The target is a bacterial DUF3996 domain-containing protein, possibly a single domain of it: MIFILSLTLEAGMGWGERYFPPGEFLKVSFDRPFPLSLSLHHHTSSSTSFFRLPFTGGYGLKYKNLRVEAGGGGFLYMLERENMRKWGFLPLFYLSGGLYPREKIVLKITLEERLDGTLAPDFMAFSFGIEL

The starting antibody Fv had these heavy-chain (VH) and light-chain (VL) sequences: VH: EVQLVQSGAEVKKPGESLKISCRGSGYTFTNYYIGWVRQMPGKGLEWMGIISPYYSRTRYSPSFQGQVTISADKSINTAYLQWSSLKASDTAMYYCARVKLQYSGLIQYLDYWGQGTLVTVSS VL: DIQMTQSPSSLSASVGDRVTITCRASQSGVIFINWYQQKPGKTPKLLIYADDVLQSGVPSRFSGSGSGTDFTLTISSLQPEDFATYYCQQFGPNGIGSFGQGTKVEIK

The predicted pose of the binder on its target:
């Protein structure tokens, strides 16, 4: 069986810790058989690039024009300076709230938290999505 | 202009309690963590633990877990290090330091240090 | 837990010498290393963070490098004011860190 199911494309901005520069991202999400997503994030300071590739899955509820979703996954990352590049992987949890002002259009707020002992929410994002 | 000012030197006897302080100024106190570092006489630096003053959440180095209490009062921009019962082996210099985090804490470092508080525990 | 071992534990060098201090992690998983200077009777001071980024106000004769488990602080031309003990430090991802034992640098 070929699943031609709802596909959501999102673009947004997010912030890590208070001294992180804002980052932008693109995300592709599927709602069936359960919420899954893959996104690419880029944060830049004056001399350092921080790339993240989150992939997540979870469980969501939609009631009328409101949506709540929670789940987990991980992200690959790369930190890059002129003569330095470091890679790694960190697990994450997320909580997301969404509003549908129109059919197939969603506005989301997402909170991410790392499992590595961070003392505060790691990342907050606002995004705009179009269901296809 | 960033300053961490610690409370004055203490002379104590074994079994007494003690609470020393570290007051931050010249920056938004709740935007940074505070770490504590011990230096015993003639010895190197030892990491004790860290607090987020905004969330009042702490992490201790394993060798200090259960030995001290780290706390903060963000209303007066102050962090604390506390013993319920001092031992002679607690004689040391104690530093507080501001912890700066970058890139979700992948980069962490102690950019400003307090002047230190000398604690002497002798009978 | 990751232990940091510095070598040498002490050294003597002349003004103008190139000085190298090594810091080795007991296992992989160390992301970044910081370096601190402590002059006798003084509070520690940050020199280098994130392996190789020089803190503001630190002279350019100081540099850091390293990868994997081996990290290095270099003083390209030792000055009289560089008489101090130097410490490397790593932080674990959960806010738990460790210092090396220190390297005492004495001027001949």
């Amino acid at each position: 069986m070929i699943f031609i199911l709802s596909l959501t494309l999102e673009a947004g901005m997010g912030w890590g810790e208070r001294y992180f520069p804002p980052g932008e991202f693109l995300k592709v999400s599927f709602d069936r058989p359960f919420p899954l997503s893959l996104s690419l994030h880029h944060h830049t300071s004056s001399s350092t690039s921080f790339f993240r590739l989150p992939f997540t899955g979870g469980y969501g509820l939609k009631y009328k024009n409101l949506r709540v979703e929670a789940g987990g996954g991980g992200f690959l990352y790369m930190l890059e300076r002129e003569n330095m590049r470091k890679w790694g992987f960190l697990p994450l949890f997320y909580l997301s709230g969404g509003l549908y002002p129109r059919e197939k259009i969603v506005l989301k707020i997402t909170l991410e938290e790392r499992l590595d002992g961070t003392l505060a929410p790691d990342f907050m994002a606002f995004s705009f999505g179009i269901e296809l | 202009e960033v300053q961490l000012v610690q409370s004055g030197a203490e002379v104590k006897k074994p079994g007494e309690s003690l609470k020393i302080s570290c007051r931050g100024s010249g920056y938004t106190f709740t935007n940074y963590y505070i770490g504590w570092v011990r230096q015993m006489p003639g010895k190197g630096l030892e990491w004790m633990g860290i607090i987020s003053p905004y969330y009042s959440r702490t992490r201790y180095s394993p060798s200090f877990q259960g030995q001290v209490t780290i706390s903060a009062d963000k209303s007066i921009n102050t962090a604390y290090l506390q013993w319920s019962s001092l031992k002679a082996s607690d004689t040391a210099m104690y530093y507080c330091a501001r912890v700066k985090l970058q890139y979700s804490g992948l980069i962490q470092y102690l950019d400003y240090w307090g002047q230190g508080t000398l604690v002497t525990v002798s009978s | 837990d990751i232990q940091m071992t510095q070598s040498p534990s002490s050294l003597s060098a002349s003004v103008g010498d190139r000085v190298t201090i090594t810091c080795r992690a007991s296992q992989s998983g160390v992301i970044f290393i910081n370096w601190y200077q402590q002059k006798p009777g003084k509070t520690p001071k940050l020199l280098i963070y994130a392996d190789d980024v020089l803190q503001s106000g630190v002279p350019s004769r100081f540099s850091g490098s390293g990868s994997g488990t081996d990290f290095t602080l270099t003083i390209s031309s030792l000055q009289p004011e560089d008489f101090a003990t130097y410490y490397c430090q790593q932080f674990g991802p959960n806010g738990i860190g460790s210092f090396g034992q220190g390297t005492k640098v004495e001027i001949k």

The site combined strands carrying hydrophobic Phe50, Tyr77 and Leu79 and basic Arg81 and Lys86 with loops around Arg18, Tyr19 and Leu119. Antibody residues are labelled heavy-chain or light-chain and numbered sequentially along each chain; unlabelled residues are the target's. All structures and effects described here were computed, not measured.

## Design 1

Changing heavy-chain Gln102 to Ala, Gly105 to Pro and Leu106 to Phe, with light-chain Ile31 to Leu, was disfavored by the calculation. Heavy-chain Leu106 had rested against Phe50, Tyr77 and Leu79, and light-chain Ile31 had made a backbone hydrogen bond to Lys86. The variant could not be placed reliably, leaving the cause unresolved.

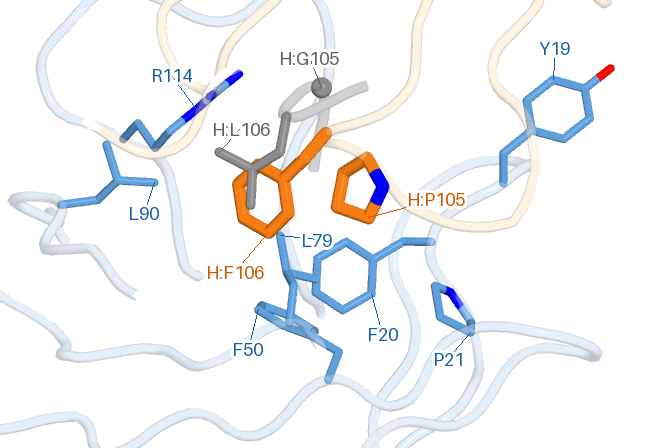
Heavy-chain Leu106 to Phe and Gly105 to Pro near Phe50, Leu79 and Arg114, with old side chains gray, new ones orange and target residues blue. The close-ups each come from a single predicted structure, whose polar contacts are dashed; only those that persist from model to model count as bonds in the text.

## Design 2

Light-chain Asp51 to Ser was predicted to diminish binding. The CDR-L2 aspartate had formed a salt bridge with Lys86, which neutral serine cannot do. No dependable binding geometry emerged, but this lone change suggests the charge pair mattered.

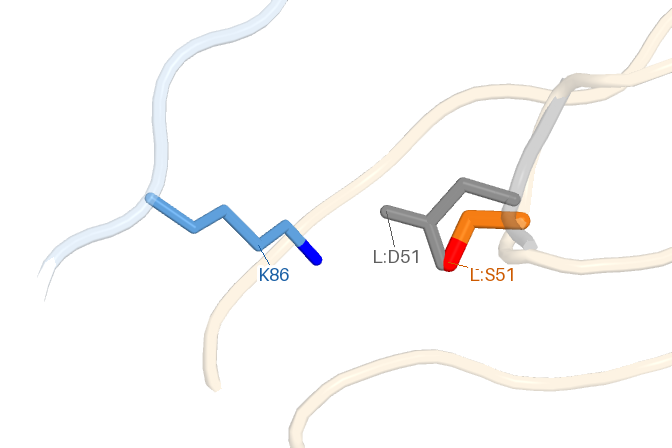
Light-chain Asp51 to Ser beside Lys86, with the variant laid onto the earlier pose.

## Design 3

Heavy-chain Asn31 to Ile, with light-chain Ile31 to Tyr, Val53 to Trp and Asn94 to Leu, was expected to reduce affinity. Heavy-chain Asn31 had hydrogen-bonded to Arg18, while light-chain Val53 and Asn94 had only grazed the target. The variant's placement was too uncertain to blame any one change.

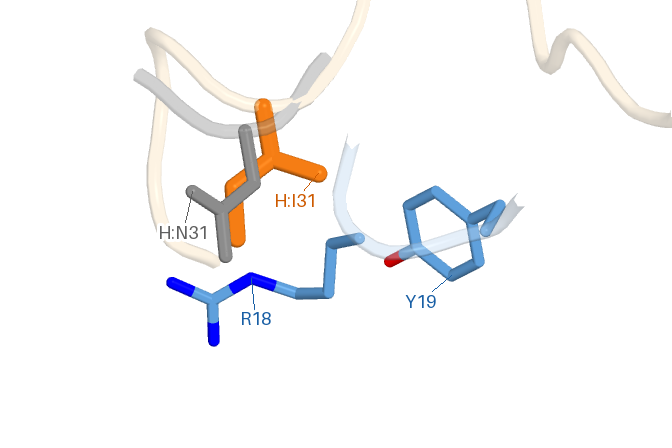
Heavy-chain Asn31 to Ile beside Arg18 and Tyr19.

## Design 4

With heavy-chain Ile107 to Tyr and light-chain Ala50 to Trp, predicted affinity held about level. The tyrosine reached Leu79, and the tryptophan lay against Arg81 in place of a backbone hydrogen bond. Light-chain Phe32 lost touch with Met84, so gains and losses may have cancelled.

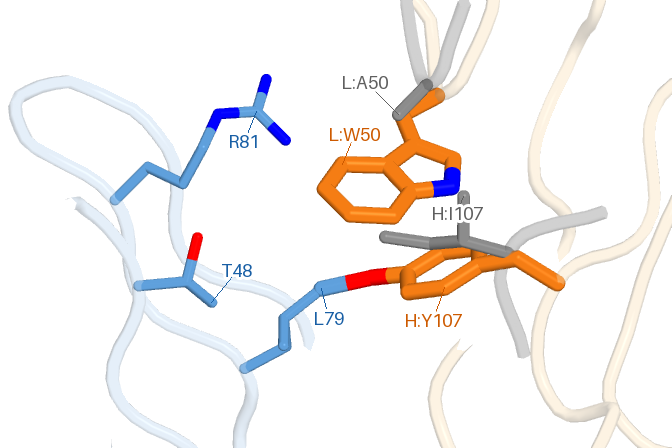
Light-chain Ala50 to Trp and heavy-chain Ile107 to Tyr near Thr48, Leu79 and Arg81.

## Design 5

Heavy-chain Asn31 to Ile alone left predicted binding essentially unchanged. Isoleucine gave up the Arg18 hydrogen bond and merely brushed Arg18 and Tyr19, while heavy-chain Leu106 reached Leu90. That bond appeared dispensable, and this change alone did not explain design 3.

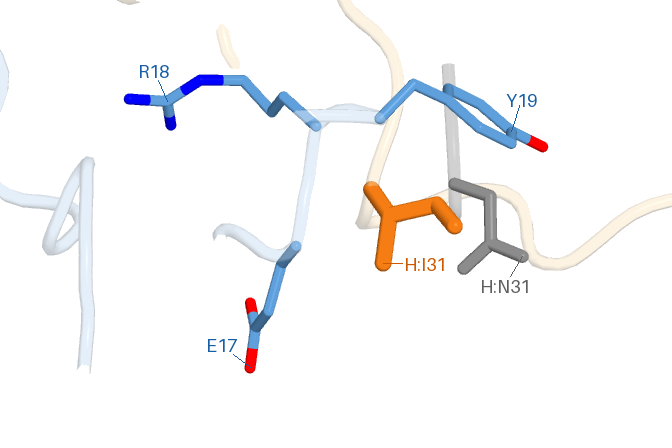
Heavy-chain Asn31 to Ile near Glu17, Arg18 and Tyr19.

## Design 6

The calculation was indifferent to heavy-chain Asn31 to His combined with light-chain Pro93 to Phe. Histidine made no lasting contact, again dropping the Arg18 bond. In CDR-L3, phenylalanine met hydrophobic Leu90 where proline had met Asp116, without net benefit. The starting Fv remained the best design so far.

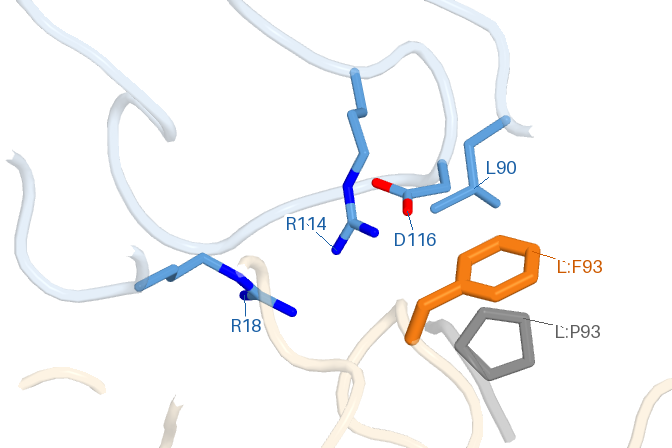
Light-chain Pro93 to Phe near Leu90, Arg114 and Asp116.

## Design 7

Predicted affinity fell with heavy-chain Tyr55 to Arg and light-chain Phe32 to Trp, Pro93 to Tyr and Asn94 to Gln. Heavy-chain Tyr55 had covered Ala120 and Pro121, and light-chain Phe32 had sat against Leu79, Met84 and Lys86. Added charge or bulk may have disturbed those patches, but no trustworthy complex was obtained.

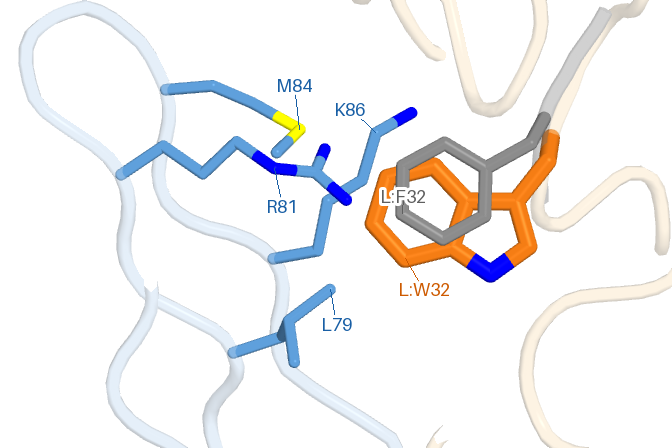
Light-chain Phe32 to Trp near Leu79, Arg81, Met84 and Lys86.

## Design 8

Heavy-chain Leu101 to Pro was expected to enhance affinity. Leucine had only skimmed Tyr19, whereas proline settled against it. Heavy-chain Tyr33 also reached Tyr19, and heavy-chain Ser104 gained a hydrogen bond with it, backbone to backbone. Proline restricts the backbone and may have held CDR-H3 in a shape suited to this target loop. This became the best design so far.

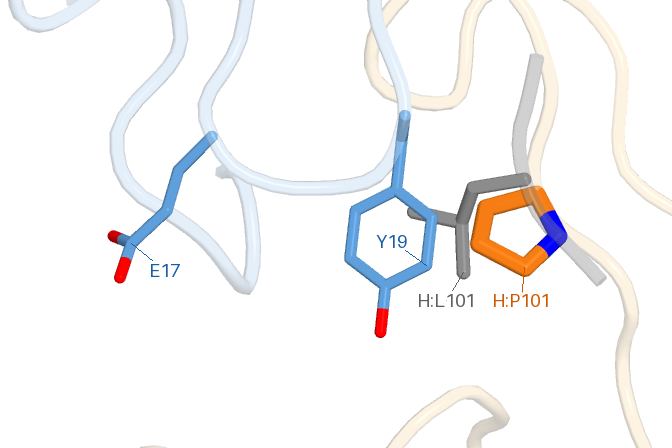
Heavy-chain Leu101 to Pro near Glu17 and Tyr19.

## Design 9

Heavy-chain Tyr54 to Asp and Arg59 to Lys made little difference to predicted affinity and were not kept. Aspartate replaced the ring's contact with Arg18 by a salt bridge, but lay close to the like-charged Glu17. Lysine lost arginine's hydrogen bond to the Gly117 backbone, and heavy-chain Ser104 lost its Tyr19 bond. These costs plausibly offset the new charge pair.

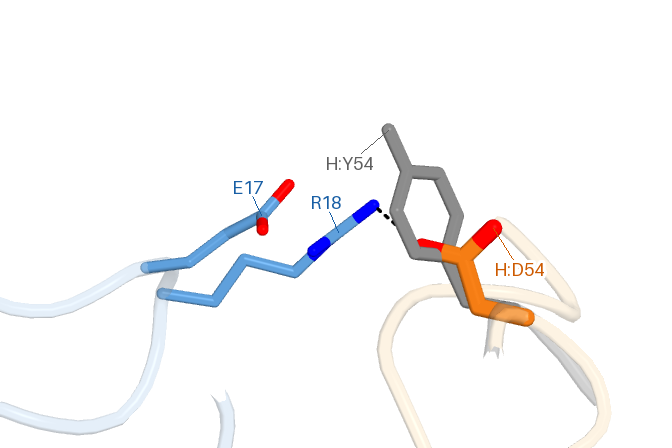
Heavy-chain Tyr54 to Asp near Glu17 and Arg18.

## Design 10

Light-chain Val30 to Pro and Phe32 to Ile were favored by the calculation, and both were carried forward. In CDR-L1, proline kept Trp87 but left Tyr77, and isoleucine kept Lys86 but left Leu79 and Met84. Heavy-chain Ile107 now met Leu79. The loops may have fitted together better, though the contacts do not clearly explain the gain or single out either change.

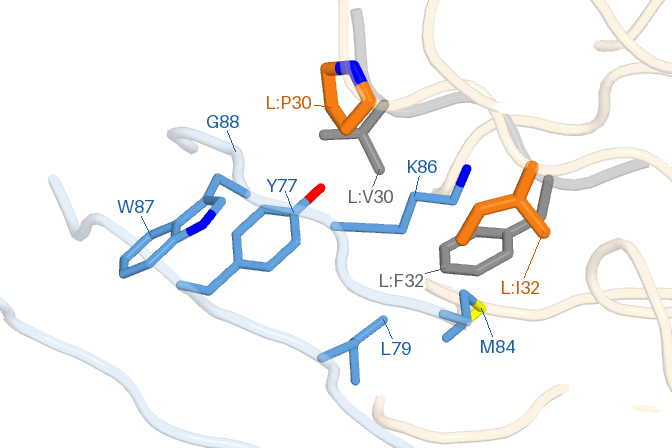
Light-chain Val30 to Pro and Phe32 to Ile near Tyr77, Leu79, Met84, Lys86 and Trp87.

## Design 11

When heavy-chain Tyr103 was changed to Arg, predicted affinity fell sharply. This CDR-H3 tyrosine had nestled against Thr48, Phe50 and Leu79 and hydrogen-bonded to Ser45 and the backbones of Tyr19 and Thr48. Arginine retained only the Ser45 bond. A flexible, charged side chain seemed a poor substitute for a ring on this largely hydrophobic patch.

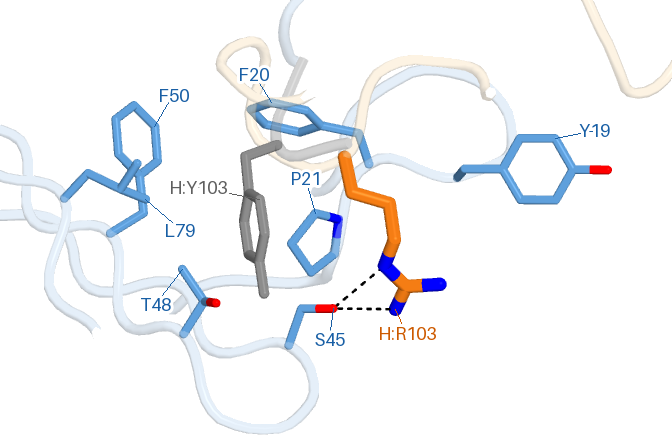
Heavy-chain Tyr103 to Arg among Tyr19, Ser45, Thr48, Phe50 and Leu79.

## Design 12

Heavy-chain Asn31 to Arg, Tyr54 to Ala and Ser104 to Gly, with light-chain Gly92 to Thr, were predicted to boost binding. All were carried forward.

The arginine leaned on Tyr19, replacing asparagine's hydrogen bonds to Arg18 and Tyr19. Alanine relinquished Arg18, and light-chain position 92 had no persistent contact before or after. Glycine lost serine's Phe20 contact and side-chain bond to Arg114, but kept the backbone bond to Arg114 and switched its backbone pairing from Tyr19 to Arg18.

Elsewhere, heavy-chain Ser52 bonded to the Leu119 backbone, heavy-chain Arg57 reached Ala120, and light-chain Pro93 reached Leu90. Glycine's flexibility may have allowed a closer fit, but no change was isolated.

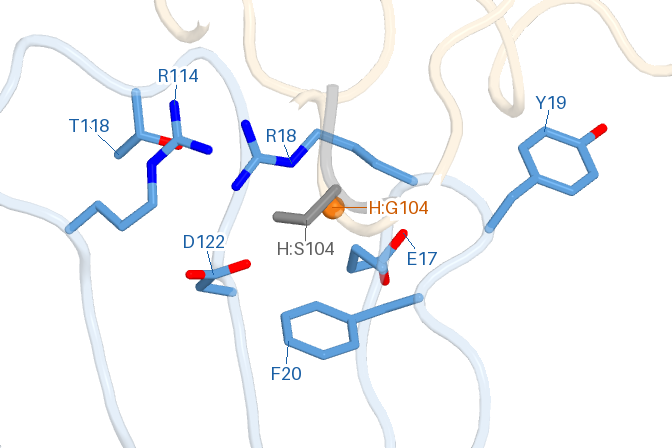
Heavy-chain Ser104 to Gly near Arg18, Tyr19, Phe20 and Arg114.

## Design 13

Heavy-chain Arg57 to Gln was expected to reduce affinity. The CDR-H2 arginine had formed a salt bridge with Glu113, bonded to the Thr118 backbone and lain along Leu119 and Ala120. Shorter, neutral glutamine scarcely reached Leu119, and heavy-chain Ser52 and Tyr55 also lost contacts with this loop. Both charge and reach probably mattered.

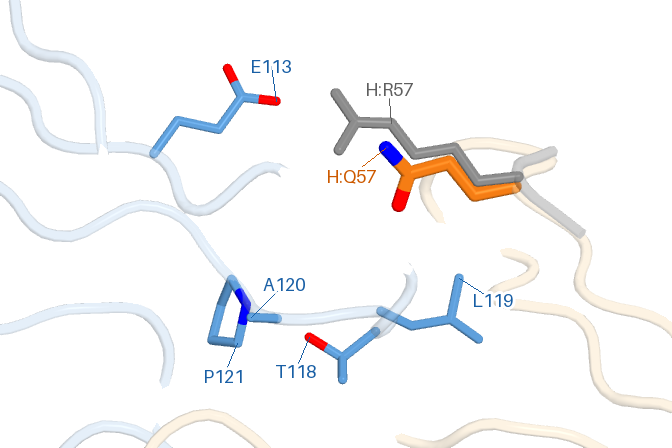
Heavy-chain Arg57 to Gln near Glu113, Thr118, Leu119 and Ala120.

## Design 14

The change of heavy-chain Tyr103 to His was disfavored by the calculation. Histidine preserved the Tyr19 backbone bond and the contacts with Thr48, Phe50 and Leu79, but lost Pro21 and the Ser45 hydrogen bond. The loss was milder than with arginine, suggesting that a ring did part of the job and tyrosine's size and hydroxyl did more.

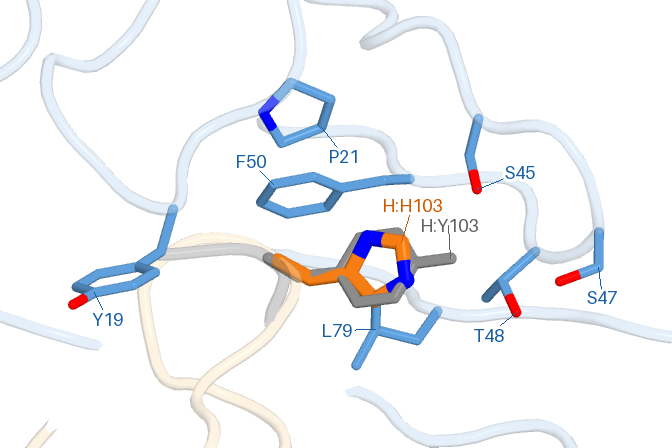
Heavy-chain Tyr103 to His among Pro21, Ser45, Thr48, Phe50 and Leu79.

## Design 15

With light-chain Ile32 to Leu, predicted affinity fell. Leucine kept Lys86 and added Met84, while heavy-chain Arg57 lost Ala120. The local contacts do not account for the drop, though isoleucine's branching near the backbone may have suited CDR-L1 better.

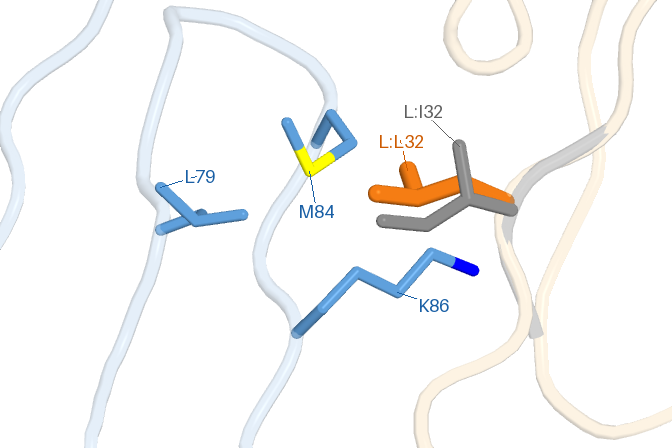
Light-chain Ile32 to Leu near Leu79, Met84 and Lys86.

## Design 16

Heavy-chain Arg31 to Trp and Ile50 to Phe, with light-chain Ile31 to Glu and Ile32 to Asp, were predicted to diminish binding greatly. Glutamate kept the backbone bond to Lys86, and aspartate added a salt bridge with it. However, the new aromatics lost their predecessors' contacts with Tyr19 and Leu119, respectively. The antibody shifted, and heavy-chain Tyr33 and Ser52 left Leu119 for Glu17. Losing this hydrophobic contact may have outweighed the added charge pair.

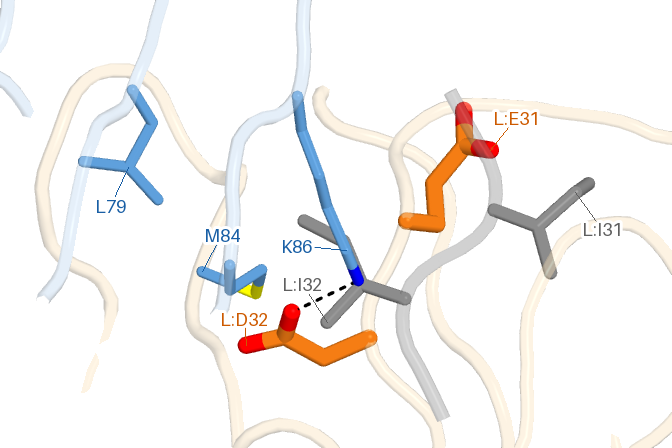
Light-chain Ile32 to Asp and Ile31 to Glu near Leu79, Met84 and Lys86.

## Design 17

Heavy-chain Tyr33 to Ala and Gly104 to Ser, with light-chain Ile31 to Thr and Asn94 to Gly, were strongly disfavored by the calculation. Alanine lost the ring's hold on Arg18 and Leu119, and serine lost the backbone bonds to Arg18. Glycine gave up Asp116 and Gly117, although threonine kept the backbone bond to Lys86. Both target loops appeared less firmly held, but the blame could not be apportioned.

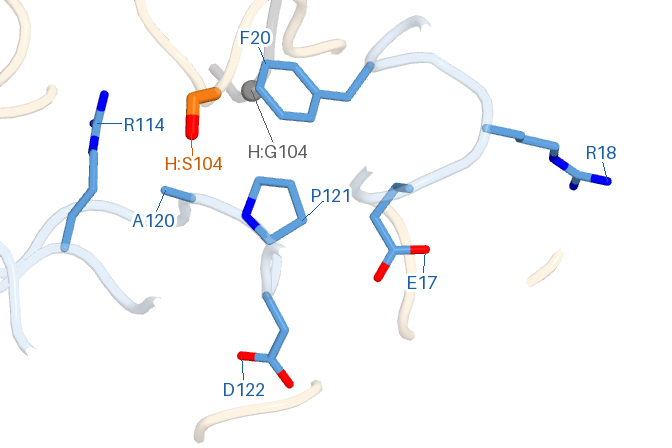
Heavy-chain Gly104 to Ser near Arg18, Phe20 and Arg114.

## The resulting antibody

Design 12 was the best overall, with far better predicted binding than the start and a moderately confident modelled interface. It carried heavy-chain Arg31, Ala54, Pro101 and Gly104 and light-chain Pro30, Ile32 and Thr92.

Its sequences were: VH: EVQLVQSGAEVKKPGESLKISCRGSGYTFTRYYIGWVRQMPGKGLEWMGIISPAYSRTRYSPSFQGQVTISADKSINTAYLQWSSLKASDTAMYYCARVKPQYGGLIQYLDYWGQGTLVTVSS VL: DIQMTQSPSSLSASVGDRVTITCRASQSGPIIINWYQQKPGKTPKLLIYADDVLQSGVPSRFSGSGSGTDFTLTISSLQPEDFATYYCQQFTPNGIGSFGQGTKVEIK

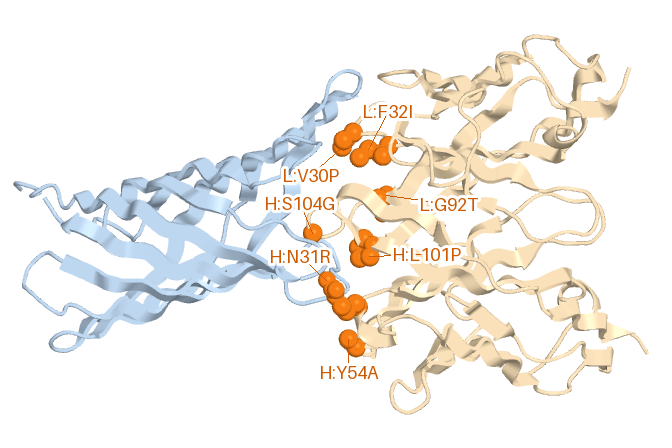
The final complex, with the target pale blue, the antibody pale orange and side chains that differ from the start as orange spheres.

## What the target wants

Single changes gave the clearest evidence. The predictions favored tyrosine at heavy-chain 103 against Thr48, Phe50 and Leu79, proline at heavy-chain 101 against Tyr19, and arginine at heavy-chain 57 reaching Glu113. In the light chain, they favored aspartate at 51 and isoleucine over leucine at 32, both beside Lys86.

Support was less direct for heavy-chain Gly104 against the Arg18 backbone, heavy-chain Tyr33 and Ile50 around Leu119, heavy-chain Leu106 on the hydrophobic strands, and light-chain Asp52 opposite Arg81. Heavy-chain 31 tolerated several kinds of side chain.

The predictions argued against replacing the tyrosine at heavy-chain 103, neutralizing the Glu113 or Lys86 salt bridges, or loosening the hold on Leu119. Designs that added aromatic bulk or acidic residues brought no predicted gain, whereas each favored step introduced a proline or glycine into a binding loop, suggesting that loop shape mattered here.